The target was a bacterial di-iron protein that repairs iron-sulfur clusters. Its site combined a helical surface with a neighboring proline-rich loop.

Target sequence: MISKNMTVGEIVAKNVAFAEIFEKYGIDFCCGGDVSFAEICEKNNLDAEKIIAELQNLPEKQSADHDFENFDLGDLADYIVDVHHTFVRENIPRIDEYLNKICRVHGENHPELFGVLENYEAVREELLAHMPKEENVLFPYIHRLVDAEKNNIAPAKPPFGTVKNPIRMMEMEHDNAGDATKNIRNLTNNFTLPEDACNSYRITFELLENFEKDLHVHIHLENNILFPKAIALEEKLWNA

The starting design was a helical minibinder of 72 residues: MAKQKIKQVIEPIGFGENPTKEQLIVVLEALIAEVEPLDEDNEDLLDKTRELLKAVKESPESAKEVIEKFFQ

Backbone model:
């Protein structure tokens, strides 16, 4: 069922609950989803057989509520907007407030917080520019592809030529966001609170770590499921 | 050709349901952002999109009226 020759993205696409196990081992299943599991384990000195056993022993009750790999593509696009884009927009004001607060209060004793702020601001700006392009241009076109398939018609040629073009841009922007969140995790020493951390410090790290975890699933759904299937659907309809 | 491509993008925001200028600006800016970096000759599409964007920002008329005049 699960093979070490599968890509890490393919493994998580089978069951998104596997994401938590890969997070535990520091495996990049979203932006790095095209890398084989065996290769990642070798590079990172991880025991592939041990991790496969953990994946296979995941209790059925802890399986994800959604079988995203089998979603209608229009429904998957809507889910991403309703759940993940919404999560990002709702959490930005809280992170802005708390992170700026701990930078003011603790920044002299913990100057790495200014690096955290810089990287967070980069992710925030990237995502706030990124999401409208998906919501207003790319995802509506994906809906057109789904409708064209259901109605057995050829879809109109999009203004960007092929769905591959905006997808390439979105994947580059995902890489940028992923790199910035990796920097945040490194600067915080894996979100480890210093001894002098107040409650706001703890809350800030919880918000940032939850933001990163949501972003990893968000990017996974796009990079490993929605985008490859949108490309395949466009090609199928153009060749029919 | 260029105007039909623009229409395809703005159609989902609902021409007949009172689009706002703010909504139209967001969509047109997203289209420019998606097309401008492409290694293809999209000058006419970009020129027409920027023309509509400018009209939306500068005209005292409603978004609906600006759209109707642009696509007449």
């Amino acid at each position: 069922m699960i093979s070490k020759n599968m890509t890490v993205g393919e493994i998580v696409a089978k069951n998104v609950a596997f994401a938590e196990i890969f997070e535990k081992y520091g495996i990049d299943f979203c932006c790095g989803g095209d890398v084989s599991f065996a290769e990642i384990c070798e590079k990172n000195n991880l025991d592939a057989e041990k991790i496969i056993a953990e994946l296979q022993n995941l209790p059925e009750k802890q399986s994800a509520d959604h079988d995203f790999e089998n979603f209608d593509l229009g429904d998957l696009a809507d889910y991403i907007v309703d759940v993940h884009h919404t999560f990002v927009r709702e959490n930005i004001p809280r992170i802005d407030e708390y992170l700026n607060k701990i930078c003011r209060v603790h920044g002299e004793n913990h100057p790495e917080l200014f690096g955290v702020l810089e990287n967070y601001e980069a992710v925030r700006e990237e995502l706030l520019a990124h999401m409208p392009k998906e919501e207003n241009v790319l995802f509506p076109y994906i809906h057109r592809l789904v409708d064209a398939e259901k109605n057995n018609i050829a879809p109109a040629k999009p203004p960007f030529g092929t769905v591959k073009n905006p997808i390439r841009m979105m994947e580059m922007e995902h890489d940028n966001a992923g790199d910035a969140t990796k920097n945040i995790r490194n600067l915080t020493n894996n979100f480890t609170l210093p001894e002098d951390a107040c409650n706001s410090y703890r809350i800030t790290f919880e918000l940032l770590e939850n933001f990163e975890k949501d972003l990893h699933v968000h990017i996974h759904l796009e990079n490993n499921i929605l985008f490859p299937k949108a490309i395949a659907l466009e090609e199928k309809l153009w060749n029919a | 050709m260029a105007k039909q491509k623009i229409k395809q993008v703005i159609e989902p925001i609902g021409f007949g349901e009172n689009p706002t200028k703010e909504q139209l600006i967001v969509v047109l800016e997203a289209l420019i952002a998606e097309v401008e970096p492409l290694d293809e000759d999209n000058e006419d599409l970009l020129d027409k999109t920027r023309e509509l964007l400018k009209a939306v920002k500068e005209s005292p008329e409603s978004a609906k009226e600006v759209i109707e005049k642009f696509f007449q």

The binder's second helix lay against target Lys133, Asn136 and Val137, while side chains from three binder helices gathered around Pro159 in the target loop. All structures and outcomes here were computed from models of the interface, and none was measured. Each mutant was compared with its parent sequence, the best design up to that point.

## Positions 5, 26 and 30

With glutamine in place of Lys5 and serine in place of both Val26 and Ala30, predicted affinity rose sharply. On the second helix, Val26 had only grazed the target and Ala30 had rested against target Lys133. Both serines hydrogen-bonded to target Asn136, and Ser30 also bonded to the backbone of target Pro132. Gln5, on the first helix, kept the lysine's contact with target Pro159. The new bonds were a plausible source of the gain, although no replacement was tested alone. This mutant became the parent sequence.

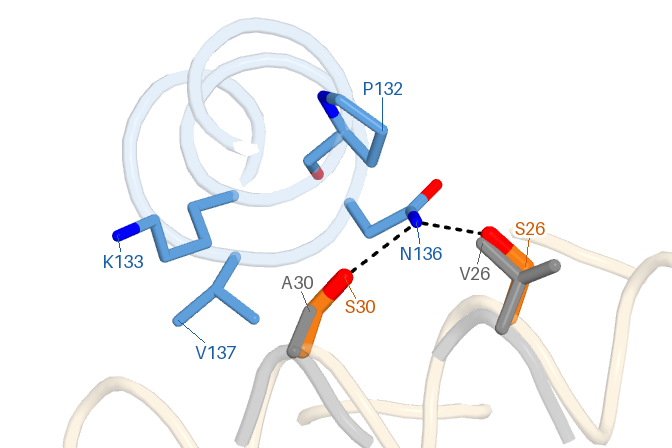
Serine in place of Val26 and Ala30, with old side chains gray, new ones orange, and target Pro132, Lys133, Asn136 and Val137 blue. Throughout, dashed lines are the polar contacts of just the one model drawn; the description keeps to bonds found in a majority of the models.

## Position 31

Valine in place of Leu31 scored far below the parent sequence. The leucine had reached from the second helix to target Pro159, and the mutant could not be placed reliably on the target. Valine's shorter reach or weaker preference for helices may have been responsible.

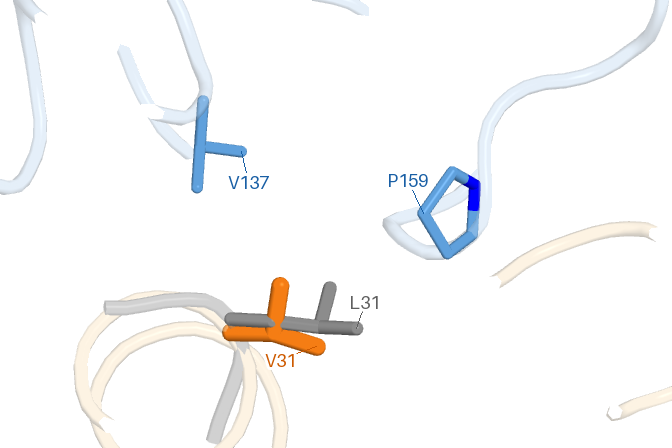
Valine in place of Leu31, overlaid on the parent's pose, with target Val137 and Pro159.

## Position 37

Glutamate in place of Pro37 decreased predicted affinity. Both residues touched target Met169 from the loop after the second helix, so the contacts did not explain the loss. Proline's rigidity may have helped shape that loop.

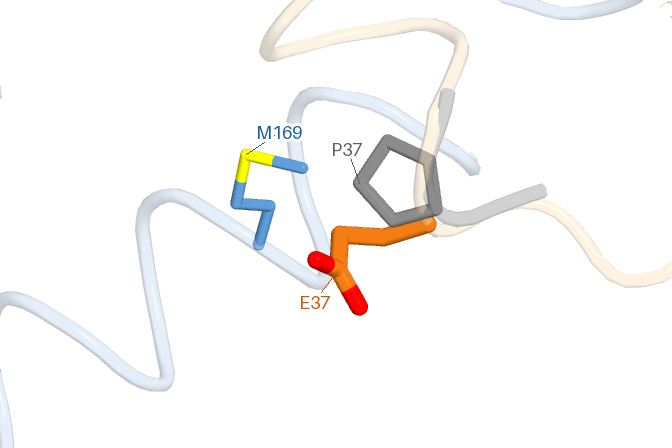
Glutamate in place of Pro37, beside target Met169.

## Position 8

The mutant with asparagine in place of Gln8 was predicted to bind worse. In the first helix, Gln8 had made a backbone hydrogen bond to target Arg144. Asparagine, one carbon shorter, only brushed target Arg144 and Ala156, which probably loosened this edge of the interface.

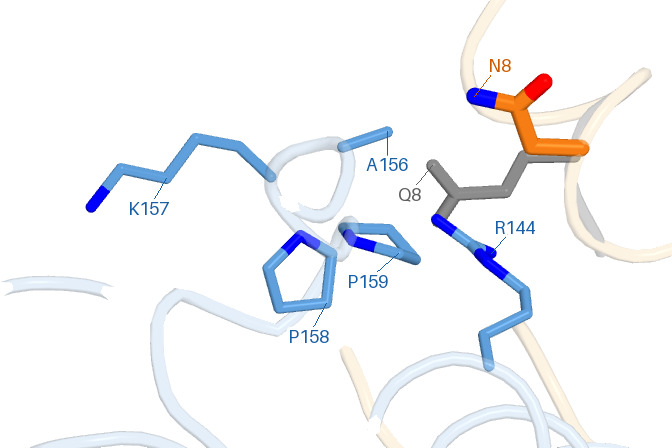
Asparagine in place of Gln8, with target Arg144 and Ala156 through Pro159.

## Position 33

Predicted affinity fell with tyrosine in place of Ala33. The tyrosine kept this second-helix position in contact with target Lys133, reached Met169 and hydrogen-bonded to Glu173. However, binder Ser30 lost its bond to target Pro132, and binder Glu34 lost contact with Lys133. The bulky ring seemed to cost its neighbors more than it added.

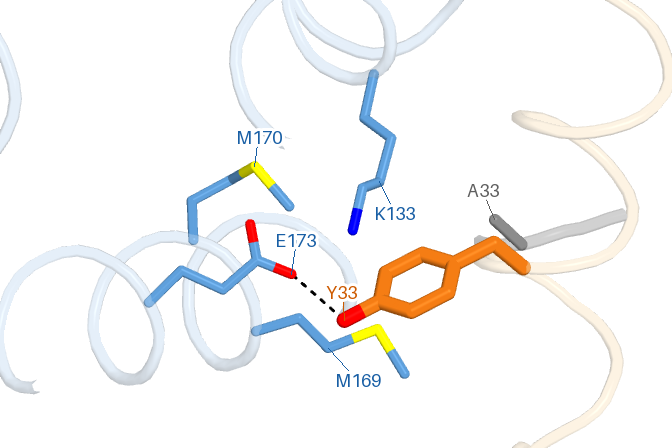
Tyrosine in place of Ala33, with target Lys133, Met169 and Glu173.

## Position 34

Glutamine in place of Glu34 left predicted affinity about the same, and the replacement was not kept. It preserved the second helix's contacts with target Lys133 and Val137 and added Pro166, while binder Ser30 lost its packing against target Asn136. The negative charge therefore appeared dispensable, despite the nearby lysine.

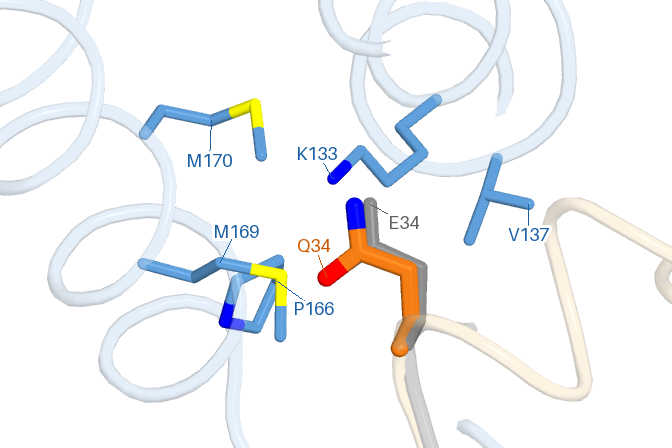
Glutamine in place of Glu34, with target Lys133, Val137 and Pro166.

## Position 35

With phenylalanine in place of Val35, the design was predicted to bind far worse. In the parent sequence, this valine sat against target Pro159 at the end of the second helix. The mutant had no dependable binding geometry, perhaps because the ring was too large for the space.

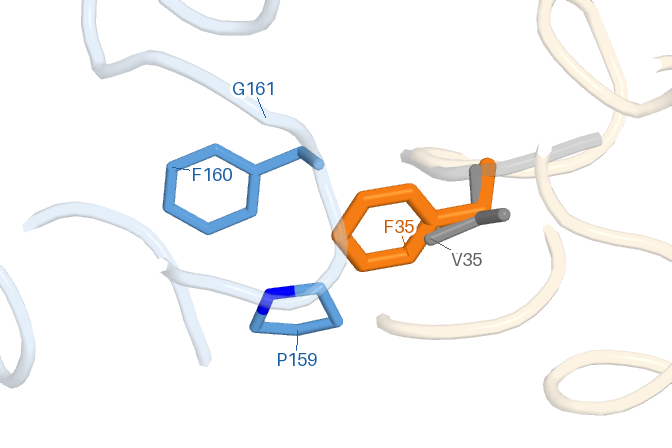
Phenylalanine in place of Val35, overlaid on the parent's pose, with target Pro159, Phe160 and Gly161.

## Positions 8, 12 and 31

Alanine in place of both Gln8 and Pro12, together with phenylalanine in place of Leu31, lowered predicted affinity greatly. Gln8 had bonded to target Arg144, Pro12 had skimmed target Pro140, and Leu31 had met target Pro159. The new complex was too uncertain to interpret. The earlier valine result made position 31 a suspect, but the three effects could not be separated.

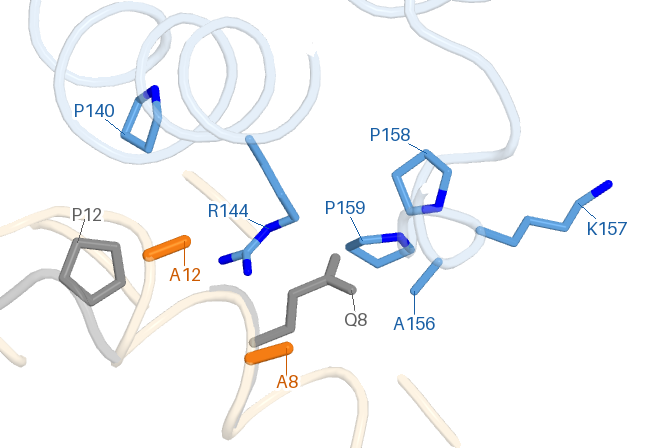
Alanine in place of Gln8 and Pro12, overlaid on the parent's pose, with target Pro140, Arg144 and Pro159.

## Positions 9, 42 and 45

A mutant carrying methionine in place of Val9, valine in place of Asn42 and glutamate in place of Leu45 scored below the parent sequence. Met9, on the first helix, kept contact with target Pro159 and added Val137 and Phe160. Binder loop position 42 remained peripheral. On the third helix, Glu45 touched Pro159 as leucine had. Putting a charge against that nonpolar ring may have outweighed the extra packing, though this was not tested separately.

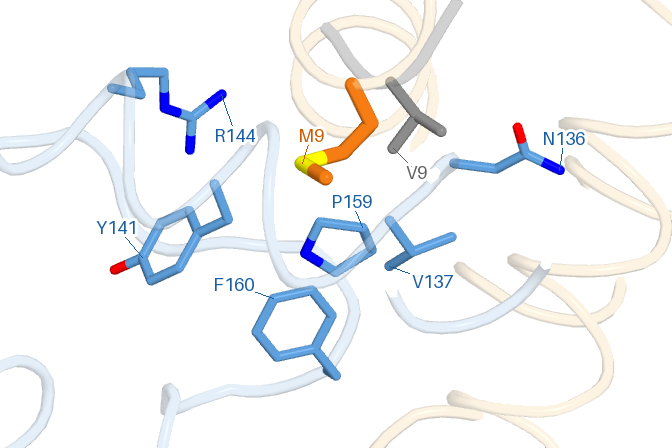
Methionine in place of Val9, with target Val137, Pro159 and Phe160.

## Positions 5, 11 and 33

With asparagine in place of Gln5, aspartate in place of Glu11 and isoleucine in place of Ala33, predicted affinity fell steeply. Gln5 and Ala33 had contacted target Pro159 and Lys133, respectively, while Glu11 had scarcely reached target Arg144. No trustworthy arrangement emerged for the mutant. Each new residue favors helices less than the one it replaced, which offered one possible explanation.

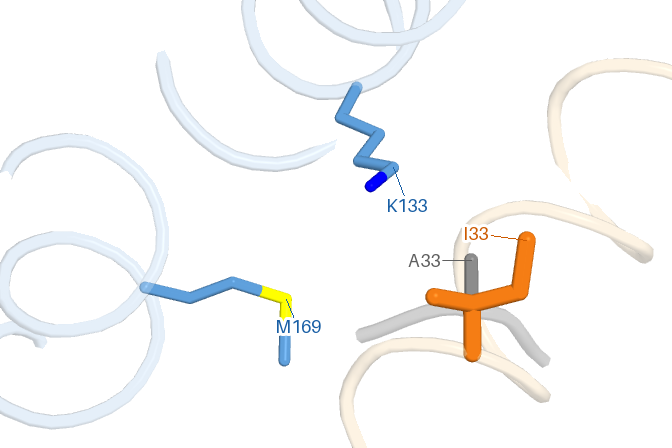
Isoleucine in place of Ala33, with target Lys133 and Met169.

## Threonine at position 8

Threonine in place of Gln8 scored about level with the parent sequence and was not carried forward. The backbone hydrogen bond to target Arg144 gave way to packing against the same residue. Set beside the asparagine result, this suggested that staying in contact with Arg144 mattered more than the type of contact.

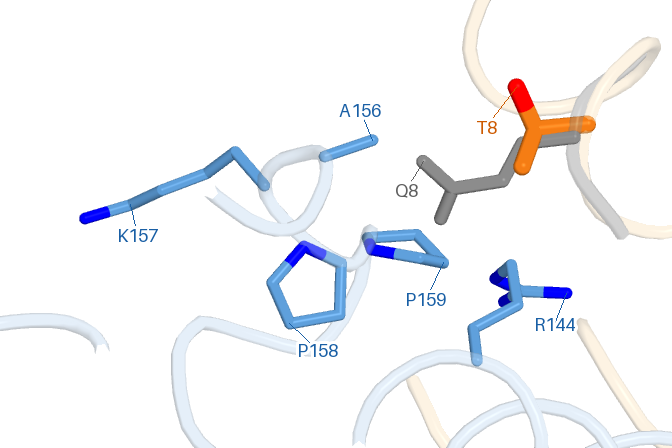
Threonine in place of Gln8, with target Arg144 and Ala156 through Pro159.

## Aspartate at position 34

Aspartate in place of Glu34 caused a large decrease in predicted affinity. The residue left target Lys133 and Val137 for Phe160 and Pro166, and the binder shifted. Its Ser26 lost the hydrogen bonds to target Asn136, and its Ser30 lost the bond to target Pro132. Since the charge was unchanged, shorter reach was a likely cause.

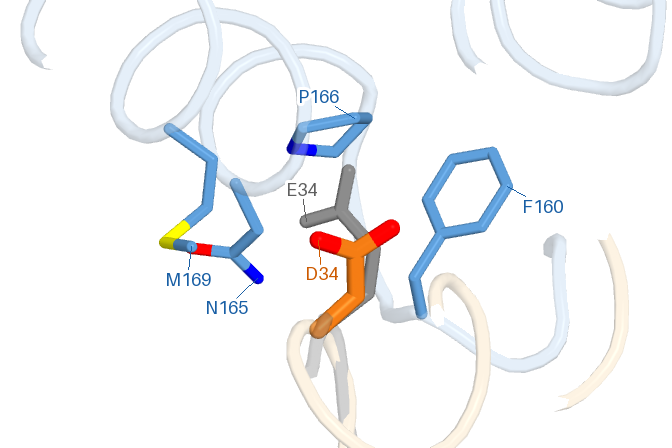
Aspartate in place of Glu34, with the parent overlaid on the new pose beside target Phe160, Asn165, Pro166 and Met169.

## Phenylalanine at position 8

Predicted affinity hardly moved with phenylalanine in place of Gln8, so glutamine stayed. Phe8 retained the backbone bond to target Arg144 and spread across Tyr141, Arg144, Ala156, Pro158 and Pro159. Binder Glu11 gained a salt bridge to Arg144, but binder Leu45 lost contact with Pro159. This position had room for a ring, yet the added contacts brought no net benefit.

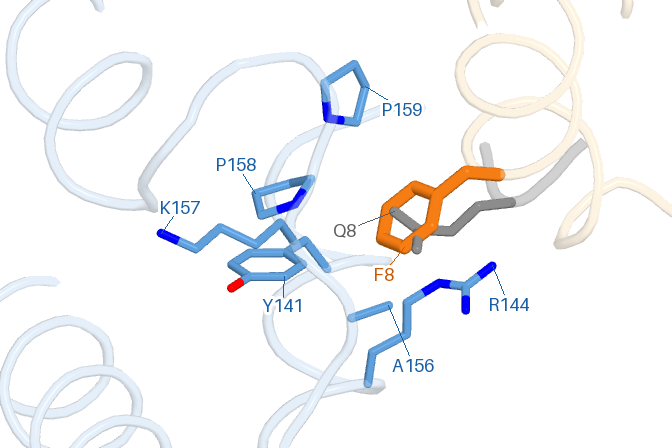
Phenylalanine in place of Gln8, with target Tyr141, Arg144 and Ala156 through Pro159.

## Position 5

The mutant with phenylalanine in place of Gln5 was predicted to bind much worse. The ring kept contact with target Pro159 and added Phe160. Meanwhile, binder Leu31 traded target Pro159 for Val137, and binder Ser30 came away from target Lys133. Extra bulk on the first helix at this point apparently disturbed the fit of the second.

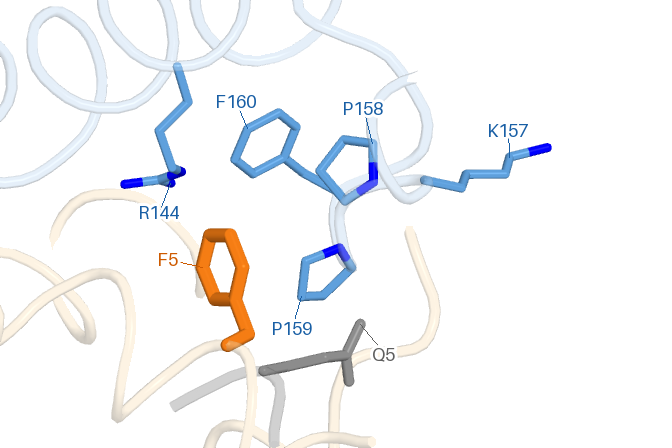
Phenylalanine in place of Gln5, with target Arg144 and Lys157 through Phe160.

## Leucine at position 34

Leucine in place of Glu34 increased predicted affinity. It held the contacts with target Lys133 and Val137 and added Pro166 and Met169. Binder Ser30 lost its packing against target Asn136 but kept its hydrogen bonds. Valine, proline, methionine and the hydrocarbon stem of lysine form a largely nonpolar patch, which probably suited leucine better than glutamate, glutamine or aspartate. The replacement was kept.

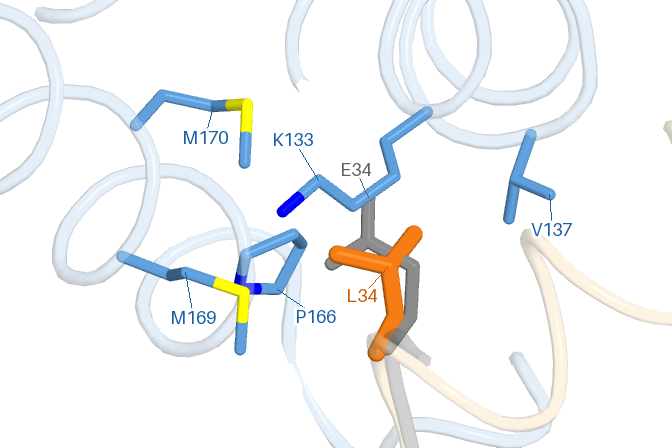
Leucine in place of Glu34, with target Lys133, Val137, Pro166 and Met169.

## The resulting design

The best design had glutamine in place of Lys5, serine in place of Val26 and Ala30, and leucine in place of Glu34. It was predicted to bind far better than the starting design, and its interface was modelled with confidence.

Final sequence: MAKQQIKQVIEPIGFGENPTKEQLISVLESLIALVEPLDEDNEDLLDKTRELLKAVKESPESAKEVIEKFFQ

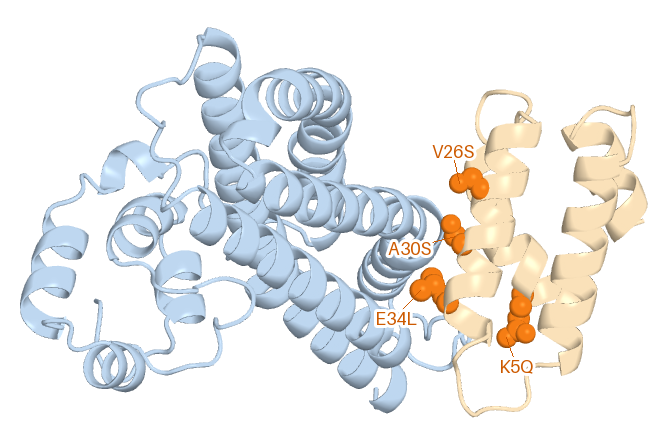
The whole final complex, with the target pale blue, the binder pale orange and side chains that differ from the start as orange spheres.

## What the predictions favored

Along the binder's second helix, the predictions favored small hydrogen-bonding side chains at positions 26 and 30, facing target Asn136 and the backbone of Pro132, although these serines were only tested together with Gln5. Position 34 did best with a nonpolar side chain long enough to span target Lys133, Val137, Pro166 and Met169.

Around target Pro159, the favored arrangement was Gln5 with the aliphatic cluster of binder Val9, Leu31, Val35 and Leu45. Binder Pro37 covered target Met169, and binder Leu38, which was never varied, covered target Phe160 and Asn165. Position 8 accepted glutamine, threonine or phenylalanine, all of which stayed engaged with target Arg144.

The predictions argued against aromatic bulk at binder positions 5, 33 and 35, against shortening to asparagine at 8, valine at 31 or aspartate at 34, and against glutamate at 37. Added contacts did not pay when they came at the expense of the serines' hydrogen bonds or the existing packing around target Pro159.